# An antibody Fv against the antitoxin HicB

A tryptophan on a helix of the bacterial antitoxin HicB marks the site this antibody Fv is designed to cover. Nothing here has been assayed: all structures and effects on binding are a model's predictions.

Target sequence: MNIAYSYTVEPQPEGGYLVQFVDLEEAFTEGETLEQAAFLAAEVLTGVLALRLERGEDVPPPSPAEGRPVAVPDAPVQAALLVRFAQQGKPLSELARAMGTSWPAAQRLTRPGNPTLKQLERAAAALGKRLVLALE

Starting design: VH: QVQLVQSGAEVKKPGASVKVSCKASGYTFTGSLMEWVRQAPRQGLEWMGEIEPKHGDARLNQKFKDRVTMTRDTSTSTVYMELSSLRSEDTAVYYCARLEFGGVMEYWGQGTLVTVSS VL: DIVMTQTPLSLSVTPGQPASISCRSSQSLDSDDGIIDLYWYLHKPGQPPQLLIYEASNRASGVPDRFSGSGSGTDFTLKISRVEAEDVGVYYCMQTSQRSSTFGGGTKVEIK

This is the structural model for those sequences.
């Protein structure tokens, strides 16, 4: 499961680069350089995904990058999306039961937050997954 | 603005059933849990159960589990609580509440008075 | 189910004086994630309940800083540093667990 979203980068006639995320219509920004555009892409991605998750809205999984640049959201958003995508549309009741916790506590894992590593590991196991951590 | 609008007051006889509705607006209906809480006259608040609108699953207070049903209609953004085999002690104000932010009930419906009398 | 016991059942308080309400749970509310699912609500006649405190000690948005919550394990306290006329009503603690959510019996606060 890979939380990396691709975007297009278009040079603008007056200078700068327009960023548009392929999977998220409202996720766009503009940078003066390619380096700045990439930093701002990650920031706008985090903000858009966080807002959808907090509102309980659907988040599409990343489509194939097809050679486009990709951005990764902040860790709280990544954690929430990993749980949400591993849930695969199953009821919250199944996650809460498998974890031995309340429905509100299980729901908190599907929204941006700061769970403990132990809690995220329990959630992964409850979803039939193994939590694997990596630094890139 | 988040808003929860409940159906109107009802008068029922013992042994009947009542179905209270709670129509939600101002947020993504399927993105939050919905709680039901009641208060009988001169009594405290009593949790009745909760429903996940996305899937329709409900978790019910054991006291009511054989008499209460919680359902929803996603096309109208409405949750329902049906209480059967009514008794006089079921006379109460029934509230729906959206479960939000850290597991809290910050947004409540206006309440529905159900009176059970012969 | 976890039983929530509140004391006192009622308080009569002179305006401007402090008030303290105790809530005791039949089981520890501590959890592995460090979050205590313990909440305080104020219920005024003719209105829906109002959230005051969440996670044992955090004030909800718009709640005056004269309200504070504390506690862990089985013992929890709501304090009002200076009671005002608008604070009249019944205060409830509530817990949430895998099995159920339960309210305390309530504490009625009145102005003397």
């Amino acid at each position: 499961m890979n939380i990396a979203y691709s975007y297009t980068v278009e040079p603008q006639p007056e200078g700068g680069y327009l960023v548009q995320f392929v999977d998220l219509e409202e996720a766009f920004t503009e940078g003066e350089t390619l380096e700045q555009a990439a930093f701002l892409a990650a920031e706008v991605l985090t903000g858009v995904l966080a807002l959808r998750l907090e509102r309980g809205e659907d988040v599409p999984p990343p489509s194939p990058a097809e050679g486009r640049p990709v951005a990764v959201p902040d860790a709280p958003v990544q954690a929430a999306l990993l749980v949400r995508f591993a849930q695969q549309g199953k009821p919250l009741s199944e996650l809460a039961r498998a974890m031995g916790t309340s429905w509100p506590a299980a729901q908190r894992l599907t929204r941006p937050g700061n769970p403990t590593l132990k809690q995220l590991e329990r959630a992964a196991a409850a979803l039939g997954k193994r939590l694997v951590l990596a630094l890139e | 603005q988040v808003q929860l609008v409940q159906s109107g007051a009802e008068v029922k006889k013992p042994g009947a059933s009542v179905k209270v509705s709670c129509k939600a607006s101002g947020y993504t209906f399927t993105g939050s849990l919905m709680e039901w809480v009641r208060q009988a006259p001169r009594q405290g608040l009593e949790w009745m159960g909760e429903i996940e609108p996305k899937h329709g699953d409900a978790r019910l207070n054991q006291k009511f589990k054989d008499r209460v049903t919680m359902t929803r209609d996603t096309s109208t953004s409405t949750v329902y609580m049906e209480l059967s085999s009514l008794r006089s002690e079921d006379t109460a104000v029934y509230y729906c509440a959206r479960l939000e932010f850290g597991g809290v009930m910050e947004y409540w419906g206006q309440g529905t008075l159900v009176t059970v009398s012969s | 189910d976890i039983v929530m016991t509140q004391t006192p059942l009622s308080l009569s308080v002179t305006p401007g004086q402090p008030a303290s309400i105790s809530c005791r749970s039949s089981q520890s509310l501590d959890s592995d994630d460090g979050i205590i699912d313990l909440y305080w609500y104020l219920h005024k006649p003719g209105q829906p309940p109002q959230l005051l405190i969440y996670e044992a000690s955090n004030r909800a948005s718009g709640v005056p800083d004269r309200f504070s919550g504390s506690g862990s394990g089985t013992d929890f306290t709501l304090k009002i540093s200076r009671v005002e006329a608008e604070d009249v009503g019944v205060y409830y603690c509530m817990q949430t667990s895998q099995r159920s959510s339960t309210f305390g019996g309530g504490t009625k606060v009145e102005i003397k």

Numbering is sequential along each chain and follows no antibody scheme. Binder residues are labelled heavy or light; unlabelled residues belong to the target.

At the start, heavy L33, heavy E50, heavy E52, heavy D57 and heavy R59 surround W103, while light-chain aspartates pair with R108 and R122. Each design is built on the best so far, the current lead, and compared with it.

## The helix around W103 and its flanks

The first design combines heavy L99T and light Q98A. The leucine rests on P104, the glutamine against G100 and T101. Together, the swaps render the binder stickier in the prediction, making this the current lead. Heavy T99 only grazes Q107, and light A98 has no lasting contact. These sparser contacts do not explain the gain.

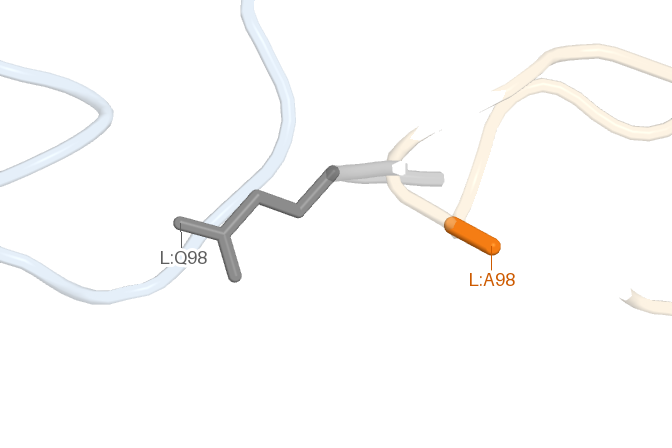
Light Q98A, with the old binder overlaid on the new pose, shows the old side chain in gray and the new in orange, with no target residue (blue elsewhere) near enough to draw. In every panel, a dashed line is a polar contact in that particular model; the discussion ignores those that don't recur across predictions.

Next come heavy S32F and heavy F101P. The serine has no regular partner, and the old phenylalanine skims Q107 and R111. In the modelled complex, this variant binds more favorably than the current lead and replaces it. Heavy F32 lies against R55, heavy P101 fits against Q107, R108 and R111, and heavy G102 gains a backbone hydrogen bond with P104. Closer packing at either position could be responsible.

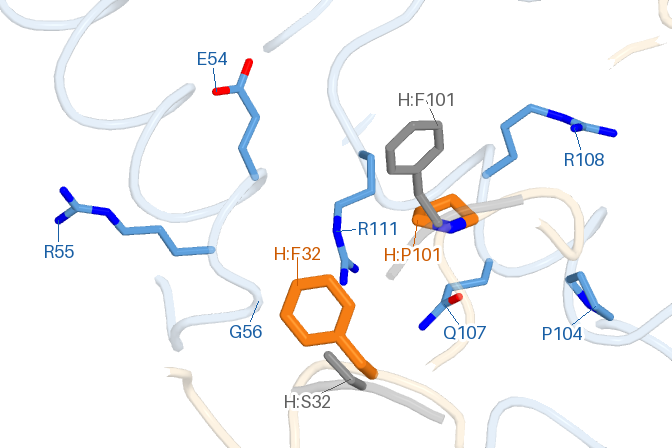
Heavy S32F and heavy F101P are shown with R55, Q107, R108 and R111.

Heavy F32Y and heavy E52D alter the ring on R55 and a glutamate that touches L92 and hydrogen-bonds to its backbone. With both, the binder likely ranks far below the current lead. The tyrosine adds hydrogen bonds to the E54 and R55 backbones, but the aspartate loses the bond to L92. Being one carbon shorter may cost it the necessary reach, though neither swap is isolated.

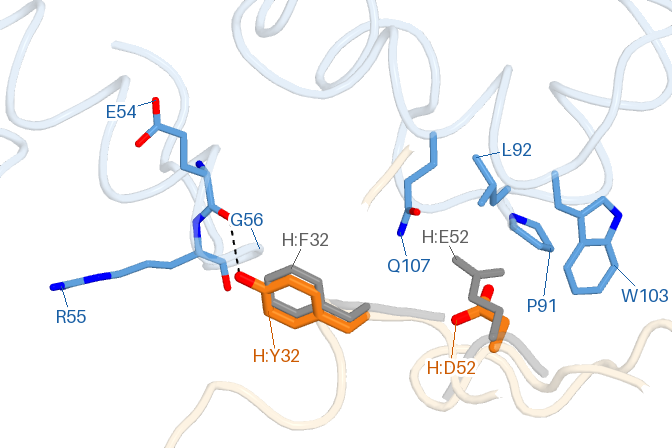
Heavy F32Y and heavy E52D appear with E54, R55, L92 and W103.

Another design joins heavy R59K, heavy T99L, heavy E100R and light S97D. The old arginine leans on W103, the threonine and glutamate brush Q107, and the serine brushes S102. The set is predicted to be an improvement and is carried forward. Heavy K59 stays on W103, the restored heavy L99 and light T96 regain P104, and light A98 reaches T101. Heavy R100 holds no target residue, and light D97 still only brushes S102. Covering the nonpolar ring of P104 may help, but the credit cannot be divided.

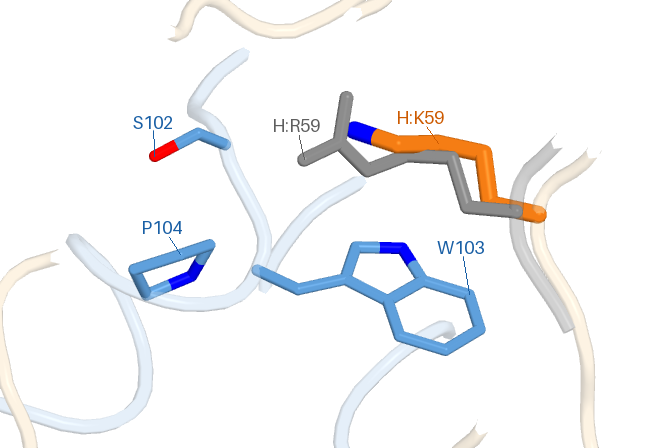
Heavy R59K is shown beside S102, W103 and P104.

## The arginines R55 and R108

Consider heavy F32L, heavy G103R, light I35V and light D37S. The phenylalanine covers R55, the glycine grazes P104, and the isoleucine and aspartate hold R108 by packing and a salt bridge, respectively. If we introduce all four, we expect much looser binding. Heavy L32 leaves R55, light V35 only skims R108 and Q119, and neither heavy R103 nor light S37 finds a steady partner. Weakening the hold on both target arginines is a plausible cause.

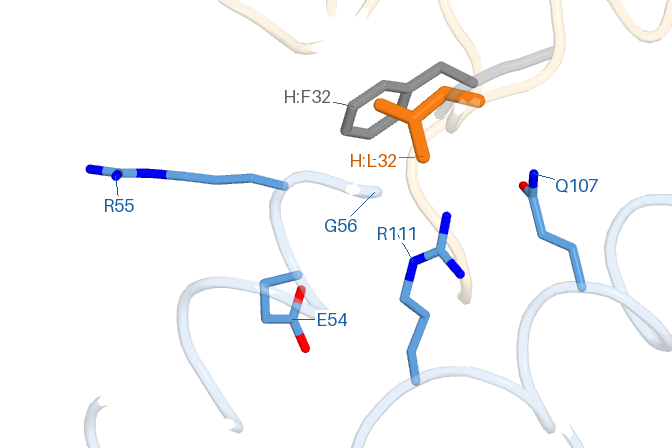
Heavy F32L is shown with R55, Q107 and R111.

The next swaps are heavy E50W, heavy G102F, light D33N and light A98Y. Beforehand, the glutamate touches W103, the glycine's backbone bonds to R108, the aspartate pairs with R108 and touches Q119, and the alanine meets T101. The combination is computed to make the binder far less sticky. No reliable pose emerges, so new contacts cannot be read. Three added aromatic side chains may simply overcrowd the interface.

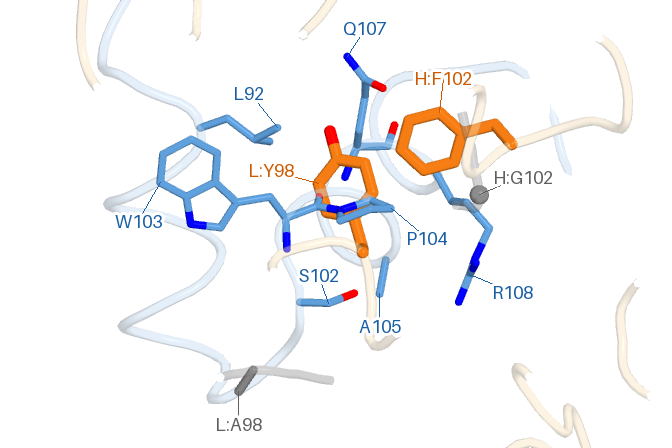
Light A98Y and heavy G102F are overlaid on the earlier design's pose, near W103, P104 and R108.

Heavy F32S, alone, removes the ring lying on R55. In the modelled complex, the variant binds far less favorably than the current lead. The serine merely grazes Q107, while heavy T28 loses G56, heavy G31 its bond to Q107, and light T96 its contact with P104. An aromatic face suits arginine's long, flat-ended side chain, and this ring probably steadies the surrounding loop too.

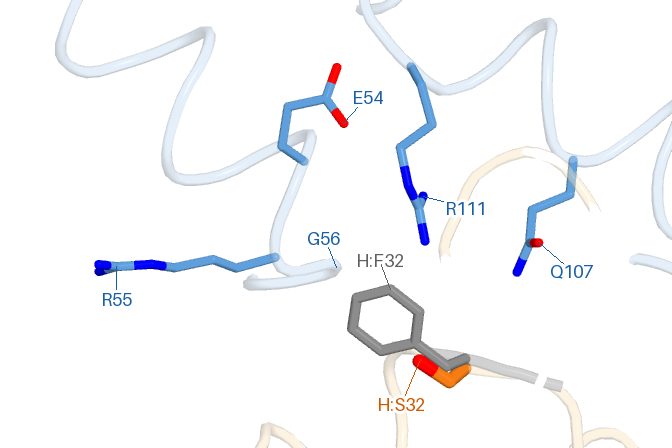
Heavy F32S appears with R55, G56 and Q107.

Heavy F32S now comes with heavy E52D, light D97S and light A98E. The outgoing residues contact R55, L92, S102 (faintly) and T101, respectively. This binder is expected to rank far below the current lead. Light E98 reaches G100 and T101, and light S97 still skims S102, but the R55 packing, the L92 hydrogen bond and the salt bridge from light D33 to R108 disappear. Losing the ring could by itself account for a large drop.

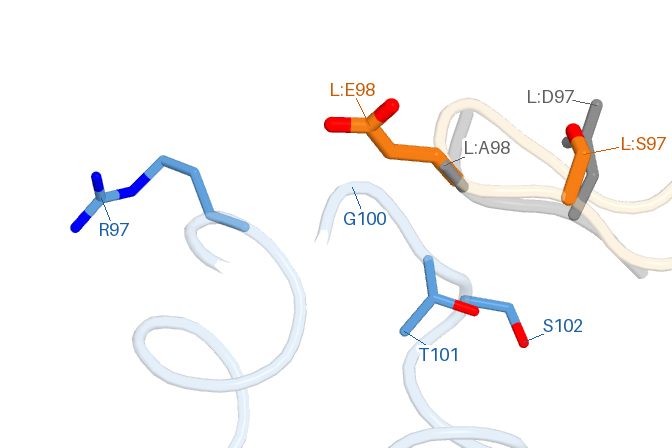
Light A98E and light D97S are shown with G100, T101 and S102.

Heavy G31Q and heavy D57Q replace a glycine whose backbone bonds to Q107 and R111, and an aspartate that bonds to S93 while touching P91 and W103. The pair is likely a large setback. Heavy Q31 keeps the backbone bonds and adds G56 and R84, but heavy Q57 retains only P91, and heavy K54 loses its salt bridge with D58. The new contacts apparently cannot repay those losses.

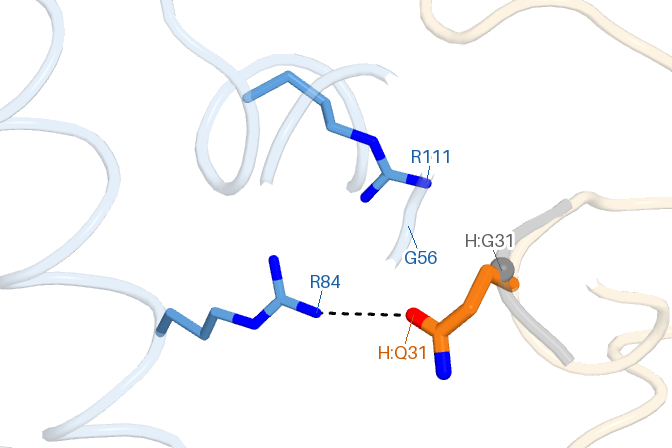
Heavy G31Q appears with G56, R84 and R111.

## The rim of the interface

Heavy V104G removes a CDR-H3 side chain that has no lasting target contact. If we introduce it, the prediction is tighter binding, and it becomes the current lead. The glycine has no steady partner either, so contacts offer no explanation. It may let the loop adopt a less strained shape.

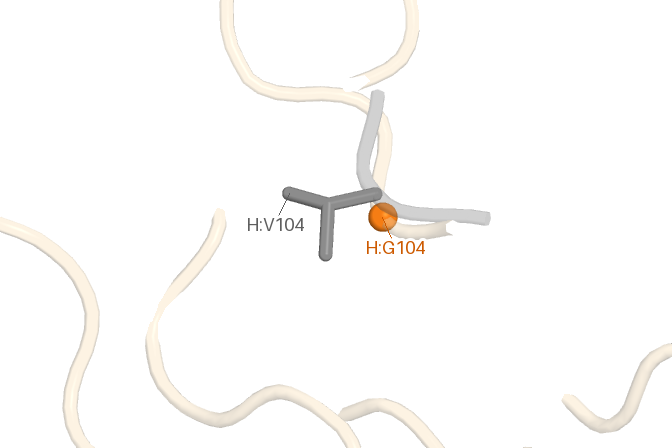
Heavy V104G is shown with no target residue near enough to draw.

Next door, heavy G103V changes the glycine grazing P104. It leaves the modelled binder about as sticky as before and is not kept. The valine makes no lasting contact. Heavy P101 gains packing on Q107 and R108, perhaps offsetting losses that include a hydrogen bond and a salt bridge to R108.

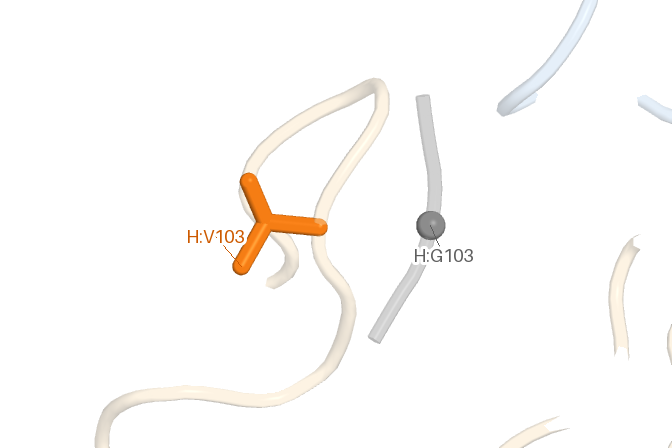
Heavy G103V is shown with the old binder overlaid on the new pose and no target residue in drawing range.

Light S31D puts a charge where serine has no regular partner. In the computed complex, the variant binds about as favorably as the current lead, which stays. The aspartate forms a salt bridge with R122. Light D32 already pairs with that arginine, so a second acid may add little.

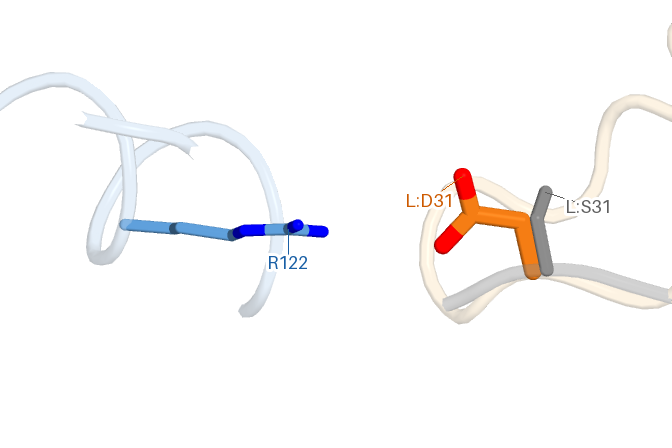
Light S31D appears beside R122.

Light A98I enlarges the alanine resting on T101. With it, the binder likely ranks alongside the current lead, and alanine is retained. Isoleucine touches G100 as well as T101, suggesting that extra nonpolar bulk on this target loop earns little.

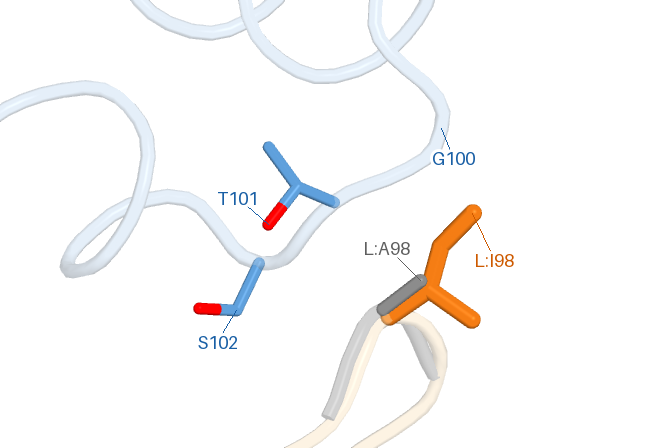
Light A98I is shown with G100, T101 and S102.

## The surface under CDR-H1

Heavy G31Q, now alone, replaces the glycine bonded through its backbone to Q107 and R111. It is predicted to be a large setback. Those bonds survive and glutamine reaches G56, but heavy T28 loses R55 and G56, and heavy F32 comes off R55. A side chain here seems to displace its neighbors.

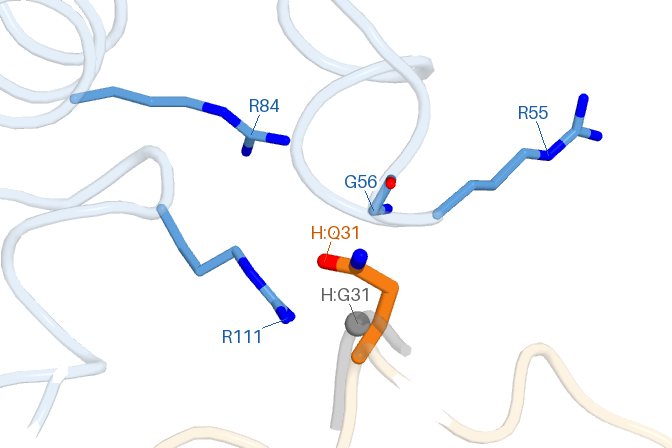
Heavy G31Q appears with R55, G56, R84 and R111.

Heavy L33F and heavy K59R change a leucine nestled among L92, W103, P104 and Q107, and the lysine on W103. If we introduce both, we expect looser binding. Arginine keeps W103, but phenylalanine misses P104, heavy G31 loses its Q107 bond, and light E55 loses its salt bridge with R108. The ring may fit this space poorly, although the arginine could also contribute.

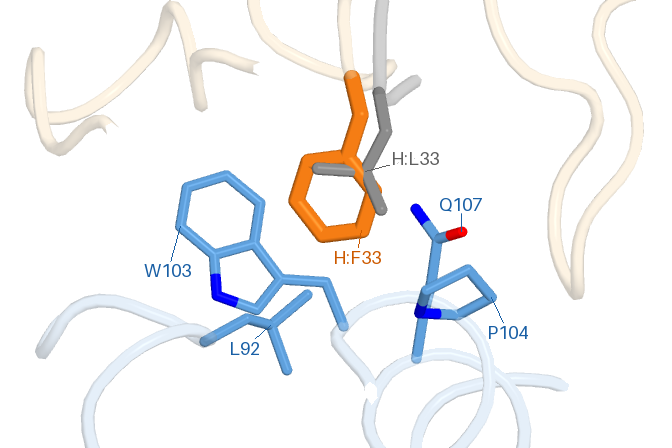
Heavy L33F is shown among L92, W103, P104 and Q107.

Heavy G31L and heavy F32E replace the glycine bonded to Q107 and R111 and the ring on R55. They render the binder less sticky in the prediction. Leucine touches R55, G56 and R111, while glutamate bonds to Q107 and pairs with R111. However, heavy T28 loses R55 and G56, and heavy P101 loses R111. The new contacts probably compensate only partly.

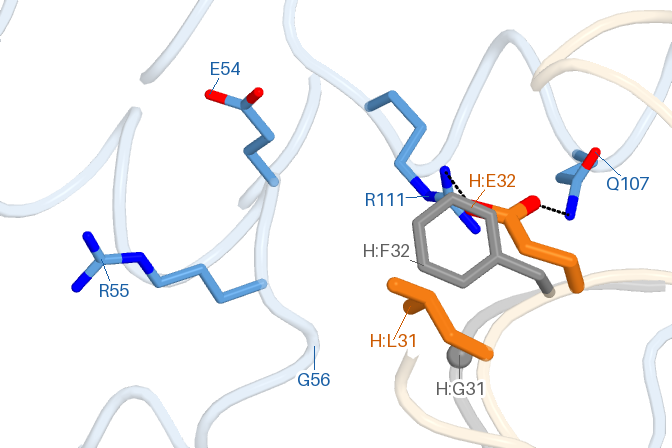
Heavy G31L and heavy F32E appear with R55, G56, Q107 and R111.

## The whole interface

The best design is the one that introduces heavy V104G, and it is predicted to bind far better than the start. It also carries heavy S32F, heavy R59K, heavy E100R, heavy F101P, light S97D and light Q98A.

Final design: VH: QVQLVQSGAEVKKPGASVKVSCKASGYTFTGFLMEWVRQAPRQGLEWMGEIEPKHGDAKLNQKFKDRVTMTRDTSTSTVYMELSSLRSEDTAVYYCARLRPGGGMEYWGQGTLVTVSS VL: DIVMTQTPLSLSVTPGQPASISCRSSQSLDSDDGIIDLYWYLHKPGQPPQLLIYEASNRASGVPDRFSGSGSGTDFTLKISRVEAEDVGVYYCMQTDARSSTFGGGTKVEIK

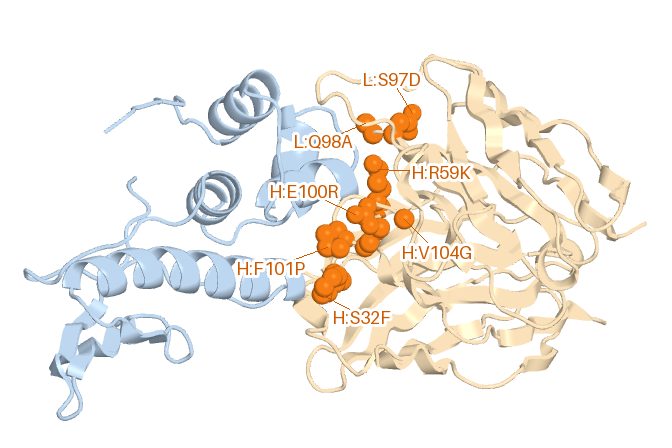
The final complex shows the target in pale blue, the binder in pale orange and side chains that differ from the start as orange spheres.

The predictions favor phenylalanine at heavy 32 against R55, glycine at heavy 31 beside it, and glycine at heavy 104 within CDR-H3. Single swaps support all three.

Less directly, combined swaps point to leucines at heavy 33 and heavy 99 over the W103 and P104 patch, and proline at heavy 101 against R111. They also favor acids of suitable length: glutamate at heavy 52 for the L92 backbone, aspartate at heavy 57 for S93, and aspartates at light 33 and light 37 for R108.

The predictions argue against adding a side chain at heavy 31, removing the ring at heavy 32, crowding the central helix with aromatics or stripping acids from around R108. Extra contacts at the rim, from light 31 or light 98, bring little expected benefit.